Student: How does a small protein grip a site where charged side chains, which prefer water, sit beside greasy ones, which prefer burial? The target is an AraC family transcriptional regulator from Pseudomonadota.

Target: MRNRRAARHSGAASSDLKGIMGLPAAASGSTSCHVLAAAASGVTAFIRGAGADPDLVLGEAGFDPRDLEDPRATVPLARYVAMMERAAARSGDSHFGLRFGQQFQPEALGLIGELALAAPDVGTGLAAFARHFIQHQQNTETRLAREGRSLRLEYRIVDPRIWSRRQDAELTMGMFANLLRRALGGALEIEEVWFEHPAPEQAQAHAAAFGAPVFFAAPANAISFRAAGLERPMPARDPARFAALAEELRRIGGGGGPRDLLGAVTSEIRRKLPEGPAGIDRVAASLGLPRWTLQRRLAEHGLTYSDCIDQVRARLALMYLAEPHLSIATIAELLGYSEVSAFSRACRRLHGASPEAVRRKLGARAAPDSTTGRESPAHTA

Starting minibinder: MRKNLTKSERFKEKFYDFYMKFSRFLLKLLKKAPNNGFAAKLYYKLLPIHRKLRKIFKKLFYVEI

Co-folded model of the target and the binder:
Amino acid sequence: MRNRRAARHSGAASSDLKGIMGLPAAASGSTSCHVLAAAASGVTAFIRGAGADPDLVLGEAGFDPRDLEDPRATVPLARYVAMMERAAARSGDSHFGLRFGQQFQPEALGLIGELALAAPDVGTGLAAFARHFIQHQQNTETRLAREGRSLRLEYRIVDPRIWSRRQDAELTMGMFANLLRRALGGALEIEEVWFEHPAPEQAQAHAAAFGAPVFFAAPANAISFRAAGLERPMPARDPARFAALAEELRRIGGGGGPRDLLGAVTSEIRRKLPEGPAGIDRVAASLGLPRWTLQRRLAEHGLTYSDCIDQVRARLALMYLAEPHLSIATIAELLGYSEVSAFSRACRRLHGASPEAVRRKLGARAAPDSTTGRESPAHTA
Amino acid sequence: MRKNLTKSERFKEKFYDFYMKFSRFLLKLLKKAPNNGFAAKLYYKLLPIHRKLRKIFKKLFYVEI
């Protein structure tokens, strides 16, 4: 099973501080990848309706409200994702993204939503949506696949600097479900939904939102549904408009250039840890590289593969330990340790204390007064 | 269904379909009675098996469109 011991690693104290204290600085990520502002359609009103101050939420995420006014303007993906995390925190609703996504209609996505709706038939529309989504949102994998009698629409941010992204995943899967409902109507049979993040507290809301079983700690976010009705015309089919929208999306560009090696390695380790050993051979294969090539290129950056997996595990451990409902045993499993004792030893090496002690320290920093958004119906605005 | 499946692959696909229907049934029981100790215990005991079956099924049948 998952039994790769983490190599000895320096920098445990700095990893703790970065994981807790800082969001990525706007300068580090704000100019390198984007999403179209259409993804934030109606967000100001929704934040207000959720009982939070949209000016505070946007400001904390680094937005001028004017940045979101033009649905075709680009905004930094990291800021967009952080805004949704801040909205959940400030509203005291950990399901903020889920609720925002439930009400988000495909037309509000602008070009990419309109493209899918105008397609000649359902199958063409969904395939075009997945293929062109990168032009709507960079550093993101979106795929449509067949699995036996089912189709699977997958979504994952692959930017290694965007760690806290639960709210984005939940809103996006809601948005994809609404597209599927529009395309298929009563023929839609959602079979299961998967999320990359660990199970949140009170995950019953997710199953209700999708009308299907929901699973967590997956390699990617996904909706699986019965492969039926794909030949049906889209209700708003318009082949000339479909072709024009596809061309306009291609002109926007944003297919993204190659990502740097360290980012790609980080992203693939994170994908693989919940499913078992994230050995170098598996990661190299995913990147299309021989093992020795990956080792050599990491060495050019002063790193071993063990350093990379330690860094990912260290960062994720802090995120998961900050979630009080996740047992230490569950966290060990999420991080790919074969047993809790291995996680405890690694945590002492990487963070200077046992998992329980680290959790206690994180809880003390998070709970200085009455800010307990999960318990109180009162808003924090 | 894809036309080029071997006999073994067709069997694995049918087994996976059955397993997915069973898993969905257990989840419906959990939704109706979330504190149901037997159904919850059974479902969570099956999760590691479910993940392994997903890996096998994906390897055999996943085709990007």

Tutor: It has to cover nonpolar surface without leaving charges stranded. All structures and outcomes here are model predictions, so experiments might disagree. The binder has 65 residues, and any higher number belongs to the target.

Student: Will M20F+Y62R let the binder engage the target more strongly?

Tutor: Yes, far more strongly in the prediction, and this becomes the parent sequence. The starting design has no reliable placement. Now Phe20, in the first helix, lies against target Glu191 and Glu192. Arg62, in the terminal strand, forms salt bridges with target Glu147 and Glu154, which plausibly outweigh repulsion from nearby Arg152. Neither mutation can take the credit alone.

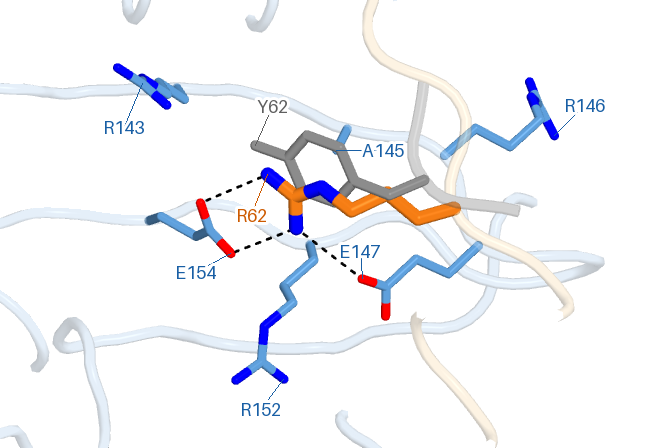
Y62R is shown near target Glu147, Arg152 and Glu154, with the old side chain gray, the new one orange and target residues blue. Only one of the repeated predictions is pictured each time, with dashes for its possible hydrogen bonds; the description keeps to bonds found in a majority of the models.

Student: Does L26K+L27V+Y43S+F61H strengthen the binder's hold on the target?

Tutor: No, predicted binding gets much weaker, with no dependable arrangement. In the parent sequence, Leu26 covers target Phe215, Leu27 meets Ala212 and Pro213, and Phe61 rests on Glu147 and Gly148, while Tyr43 only grazes Val214. Charged, smaller or more polar replacements probably spoil that packing.

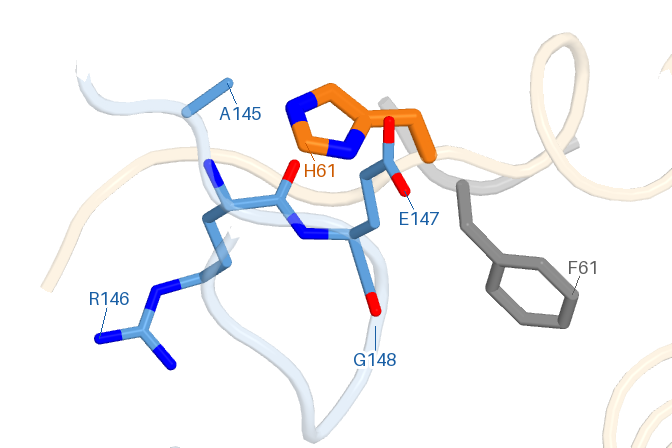
F61H is overlaid on the parent sequence's pose, beside target Glu147 and Gly148.

Student: Evaluate the effect of F61H+V63E on affinity.

Tutor: Predicted affinity decreases sharply. At the end of the second helix, His61 loses phenylalanine's packing and its backbone hydrogen bond to target Gly148. Binder Leu47, His50 and Arg51 lose contacts too. Glu63 keeps valine's backbone bond to target Arg146, so suspicion falls more on histidine.

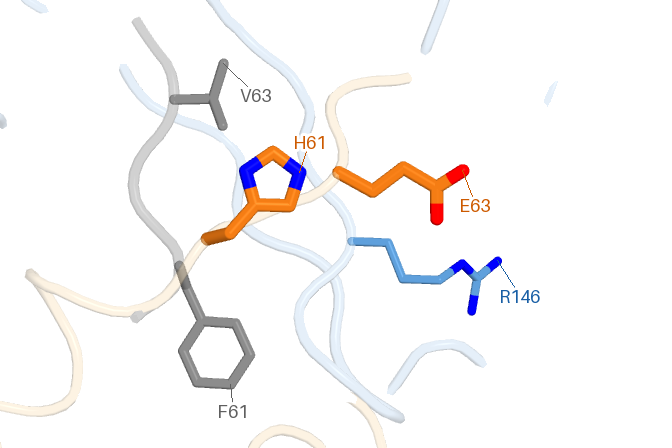
F61H+V63E appears near target Arg146, with the old binder laid onto the new pose.

Student: Will L27K+Y43K+F57V+E64D make the binder engage more strongly?

Tutor: No, it is expected to engage far less strongly, and its position becomes uncertain. Lys27 puts a charge where leucine meets nonpolar target Ala212 and Pro213, and Val57 removes a ring that rests on Glu147. Either could be costly. Binder Tyr43 and Glu64 have little contact to lose.

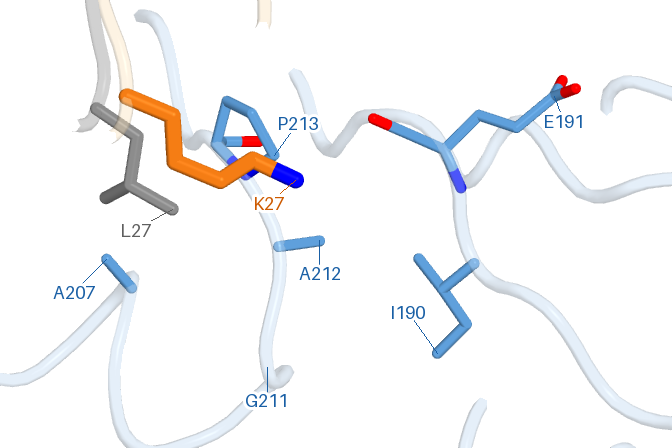
L27K is overlaid on the parent sequence's pose, near target Ala212 and Pro213.

Student: Does R51F+V63W strengthen binding?

Tutor: No, modelled binding gets much weaker. In the second helix, Arg51 donates hydrogen bonds to the backbone of target Phe216 and Ala217. Phenylalanine's side chain cannot, though it reaches Trp194, Pro219 and Pro274. Trp63 keeps the backbone bond to Arg146, but binder Glu13 and Tyr16 lose polar contacts. The added packing apparently fails to compensate.

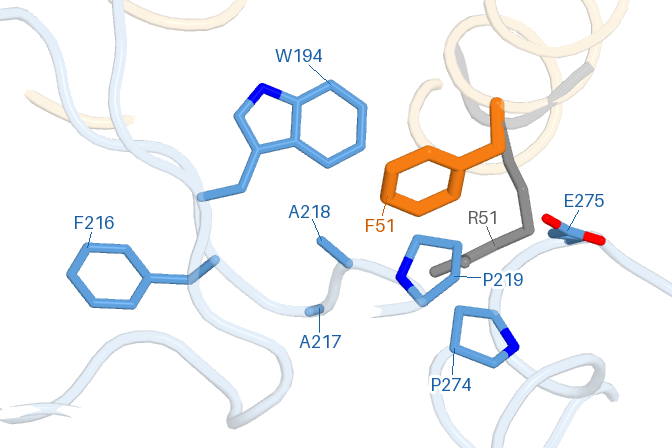
R51F appears among target Trp194, Phe216 and Pro219, with the old binder laid onto the new pose.

Student: What does E13W+I65A do to affinity?

Tutor: Computed affinity decreases greatly, leaving no trustworthy complex. Tryptophan cannot replace Glu13's salt bridge to target Arg149, and alanine removes most of the terminal side chain that lies along Leu144, Ala145 and Arg146. Either loss could matter.

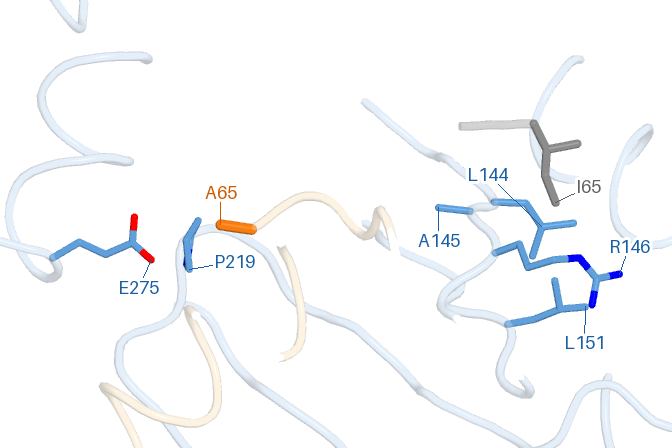
I65A is overlaid on the parent sequence's pose, beside target Leu144, Ala145 and Arg146.

Student: Will Y19I+R54K let it engage more strongly?

Tutor: No, far less strongly by prediction, with no clear placement. Isoleucine lacks the hydroxyl with which Tyr19 can bond to target Glu192. Arg54 pairs with Glu147 and lies against Arg152 and Trp194. Lysine retains the charge but lacks the flat guanidinium group that may suit those neighbours.

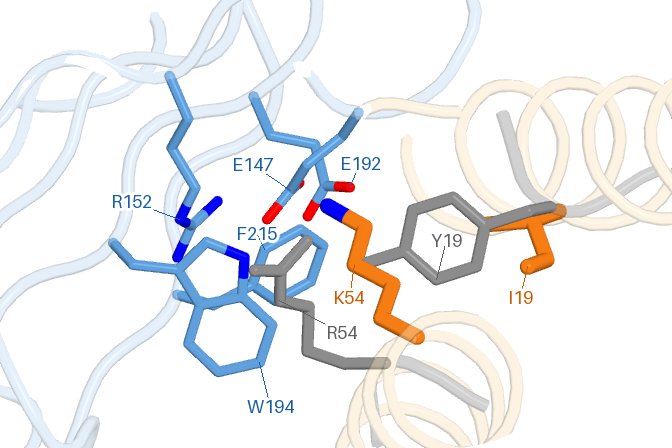
Y19I+R54K is overlaid on the parent sequence's pose, near target Glu147, Glu192 and Trp194.

Student: Does L27F+R51Y+K55I+V63E tighten the hold?

Tutor: No, predicted binding gets much weaker, and the binder shifts. Residue 27 leaves target Ala212 and Pro213 for Phe215, and Ile55 loses lysine's hydrogen bond to the Glu275 backbone. Tyr51 still bonds to Phe216, and Glu63 to Arg146. Binder Arg24 gains a salt bridge to Glu192, but Tyr16 loses contact with Gly148 through Ser150. The rearrangement may cost more than it gains.

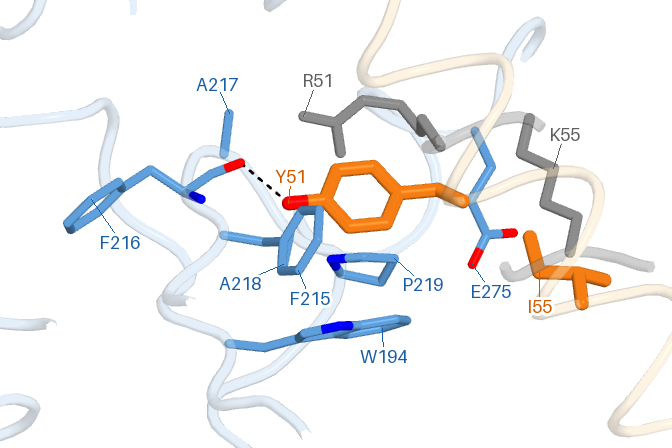
R51Y+K55I is shown with target Trp194, Phe215, Phe216 and Glu275.

Student: Evaluate the effect of L30Q+P34V+R54W+F57Y on affinity.

Tutor: Modelled affinity decreases steeply. Trp54 reaches target Trp194 and Pro219 but gives up the Glu147 salt bridge. Gln30 trades packing on Gln204 for hydrogen bonds to the Val214 and Phe216 backbone, Tyr57 adds one to Glu147, and loop residue 34 stays peripheral. The binder moves, and its Asp17 loses target Arg149. The new hydrogen bonds seem insufficient to replace the charge pairs.

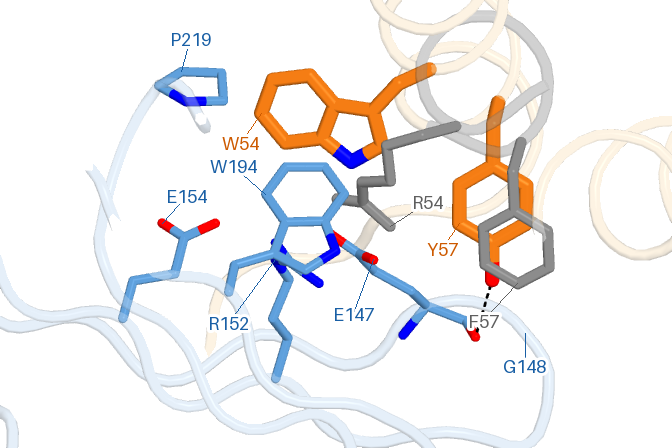
R54W+F57Y is shown with target Glu147, Trp194 and Pro219.

Student: Will Y16Q+L26V let the binder engage more strongly?

Tutor: No, it is predicted to engage about as strongly, so the parent sequence stays. Gln16 exchanges tyrosine's hydrogen bonds to target Ser150 and Glu191 for one to the Arg149 backbone, and Val26 still touches Phe215. Binder Glu13 loses its salt bridge, while Phe20 and Leu30 find new packing, so the changes may cancel.

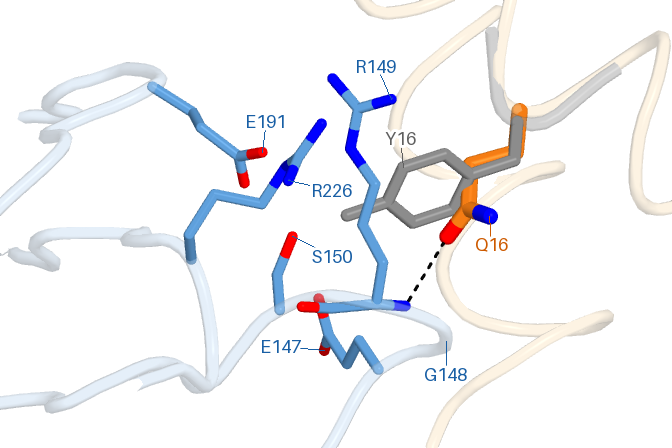
Y16Q is shown with target Arg149, Ser150 and Glu191.

Student: Does E13Y+Y16H+D17Q+R24Q strengthen binding?

Tutor: No, computed binding gets much weaker, and no convincing complex emerges. Glu13 and Asp17 both pair with target Arg149, and this variant removes both charges, a likely cause. It also replaces the well-connected Tyr16, whereas Arg24 only brushes the target to begin with.

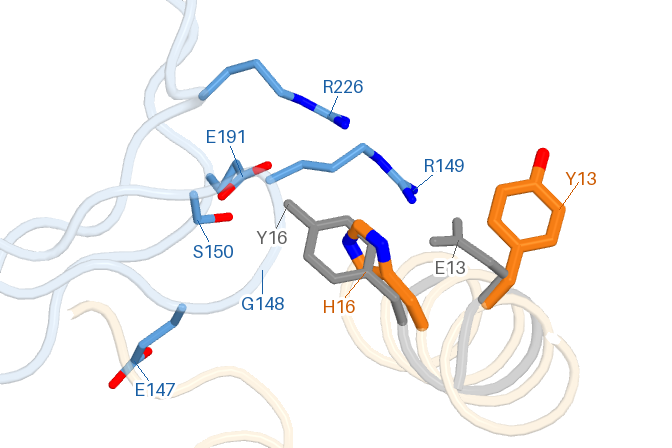
E13Y+Y16H is overlaid on the parent sequence's pose, near target Arg149, Ser150 and Glu191.

Student: How does L27F+R54L+F61V+E64N affect affinity?

Tutor: Expected affinity decreases greatly, and the binder's placement is unreliable. Leu54 cannot form arginine's salt bridge to target Glu147, Val61 removes the ring beside Gly148, and Phe27 may be too bulky for leucine's place on Ala212 and Pro213. Glu64 hardly contacts the target, making it a lesser suspect.

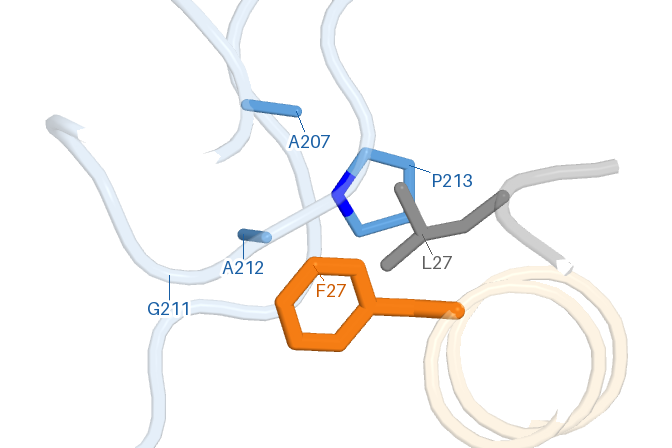
L27F is shown with target Ala207, Gly211, Ala212 and Pro213.

Student: Will E13D+L30F+R51Y+V63E let it engage more strongly?

Tutor: Yes, more strongly in the prediction, and this becomes the parent sequence. Asp13 preserves the salt bridge to target Arg149. Phe30 extends leucine's contact with Gln204 to Ala203 and Ala207. Tyr51 lies against Trp194, Phe215 and His379 while bonding to the backbone of Phe216 and Ala378, and Glu63 keeps its backbone bond. Broader packing with polar partners retained may explain the gain. Yet R51Y and V63E also occur in a much weaker variant, so context matters.

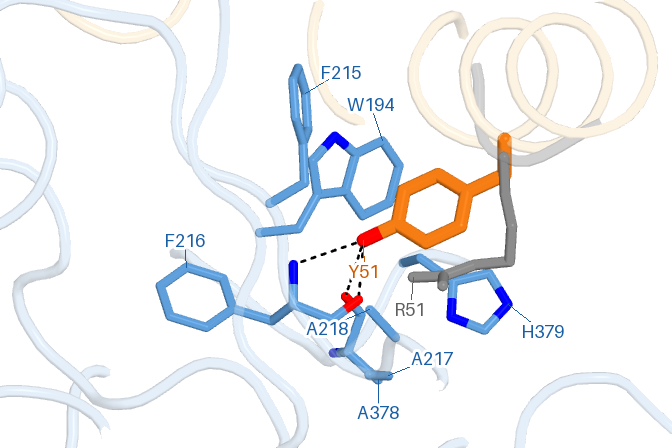
R51Y is shown with target Trp194, Phe215, Phe216, Ala378 and His379.

Student: Does L26H+Y51M strengthen that hold?

Tutor: No, predicted binding gets much weaker. His26 loses leucine's contact with target Phe215. Met51 still touches Trp194 but loses Phe215 and tyrosine's hydrogen bonds. The binder shifts, and its Asp13, Tyr16 and Tyr19 lose polar contacts, suggesting that one or both mutated positions help align the interface.

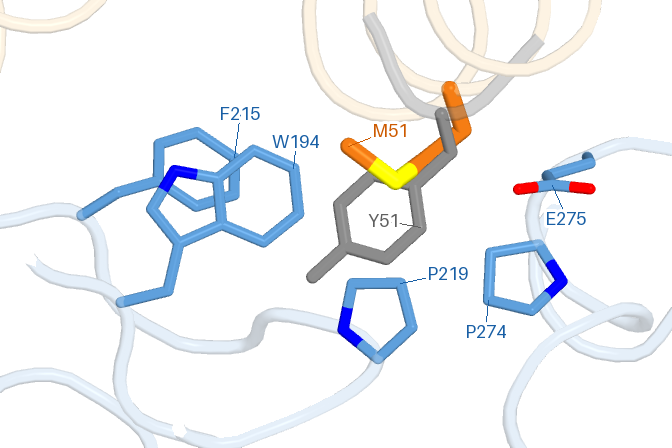
Y51M appears near target Trp194, Phe215 and Pro219, with the old binder laid onto the new pose.

Student: Which design comes out best overall?

Tutor: The one carrying E13D+M20F+L30F+R51Y+Y62R+V63E, which has a confidently modelled interface and far stronger predicted binding than the start.

Its sequence: MRKNLTKSERFKDKFYDFYFKFSRFLLKLFKKAPNNGFAAKLYYKLLPIHYKLRKIFKKLFREEI

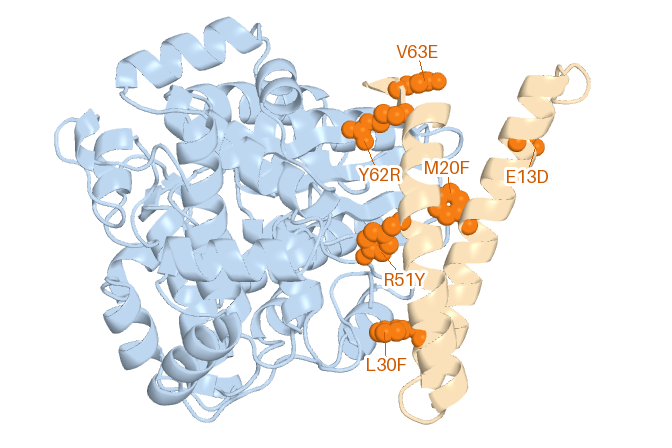
The final complex shows the target in pale blue and the binder in pale orange, with side chains that differ from the start as orange spheres.

Student: What does this target want from a binder?

Tutor: The predictions favor matched charges around a nonpolar patch, although grouped mutations leave each position's role an inference. Acids at binder positions 13 and 17 meet target Arg149, arginines at 54 and 62 meet Glu147, and Tyr19 bonds to Glu192 with Phe20 alongside. Aliphatic side chains at 26 and 27 cover Phe215, Ala212 and Pro213. Phenylalanines at 30 and 61 extend the packing, tyrosine at 51 combines it with hydrogen bonding, and Ile65 lies along the target strand.

Position 63 binds through its backbone, and Gln16 with Val26 appears tolerated. The predictions disfavor variants that remove the charges from those salt bridges, put polar residues at 26 or 27, enlarge 27, or replace Phe61, even when new contacts appear elsewhere.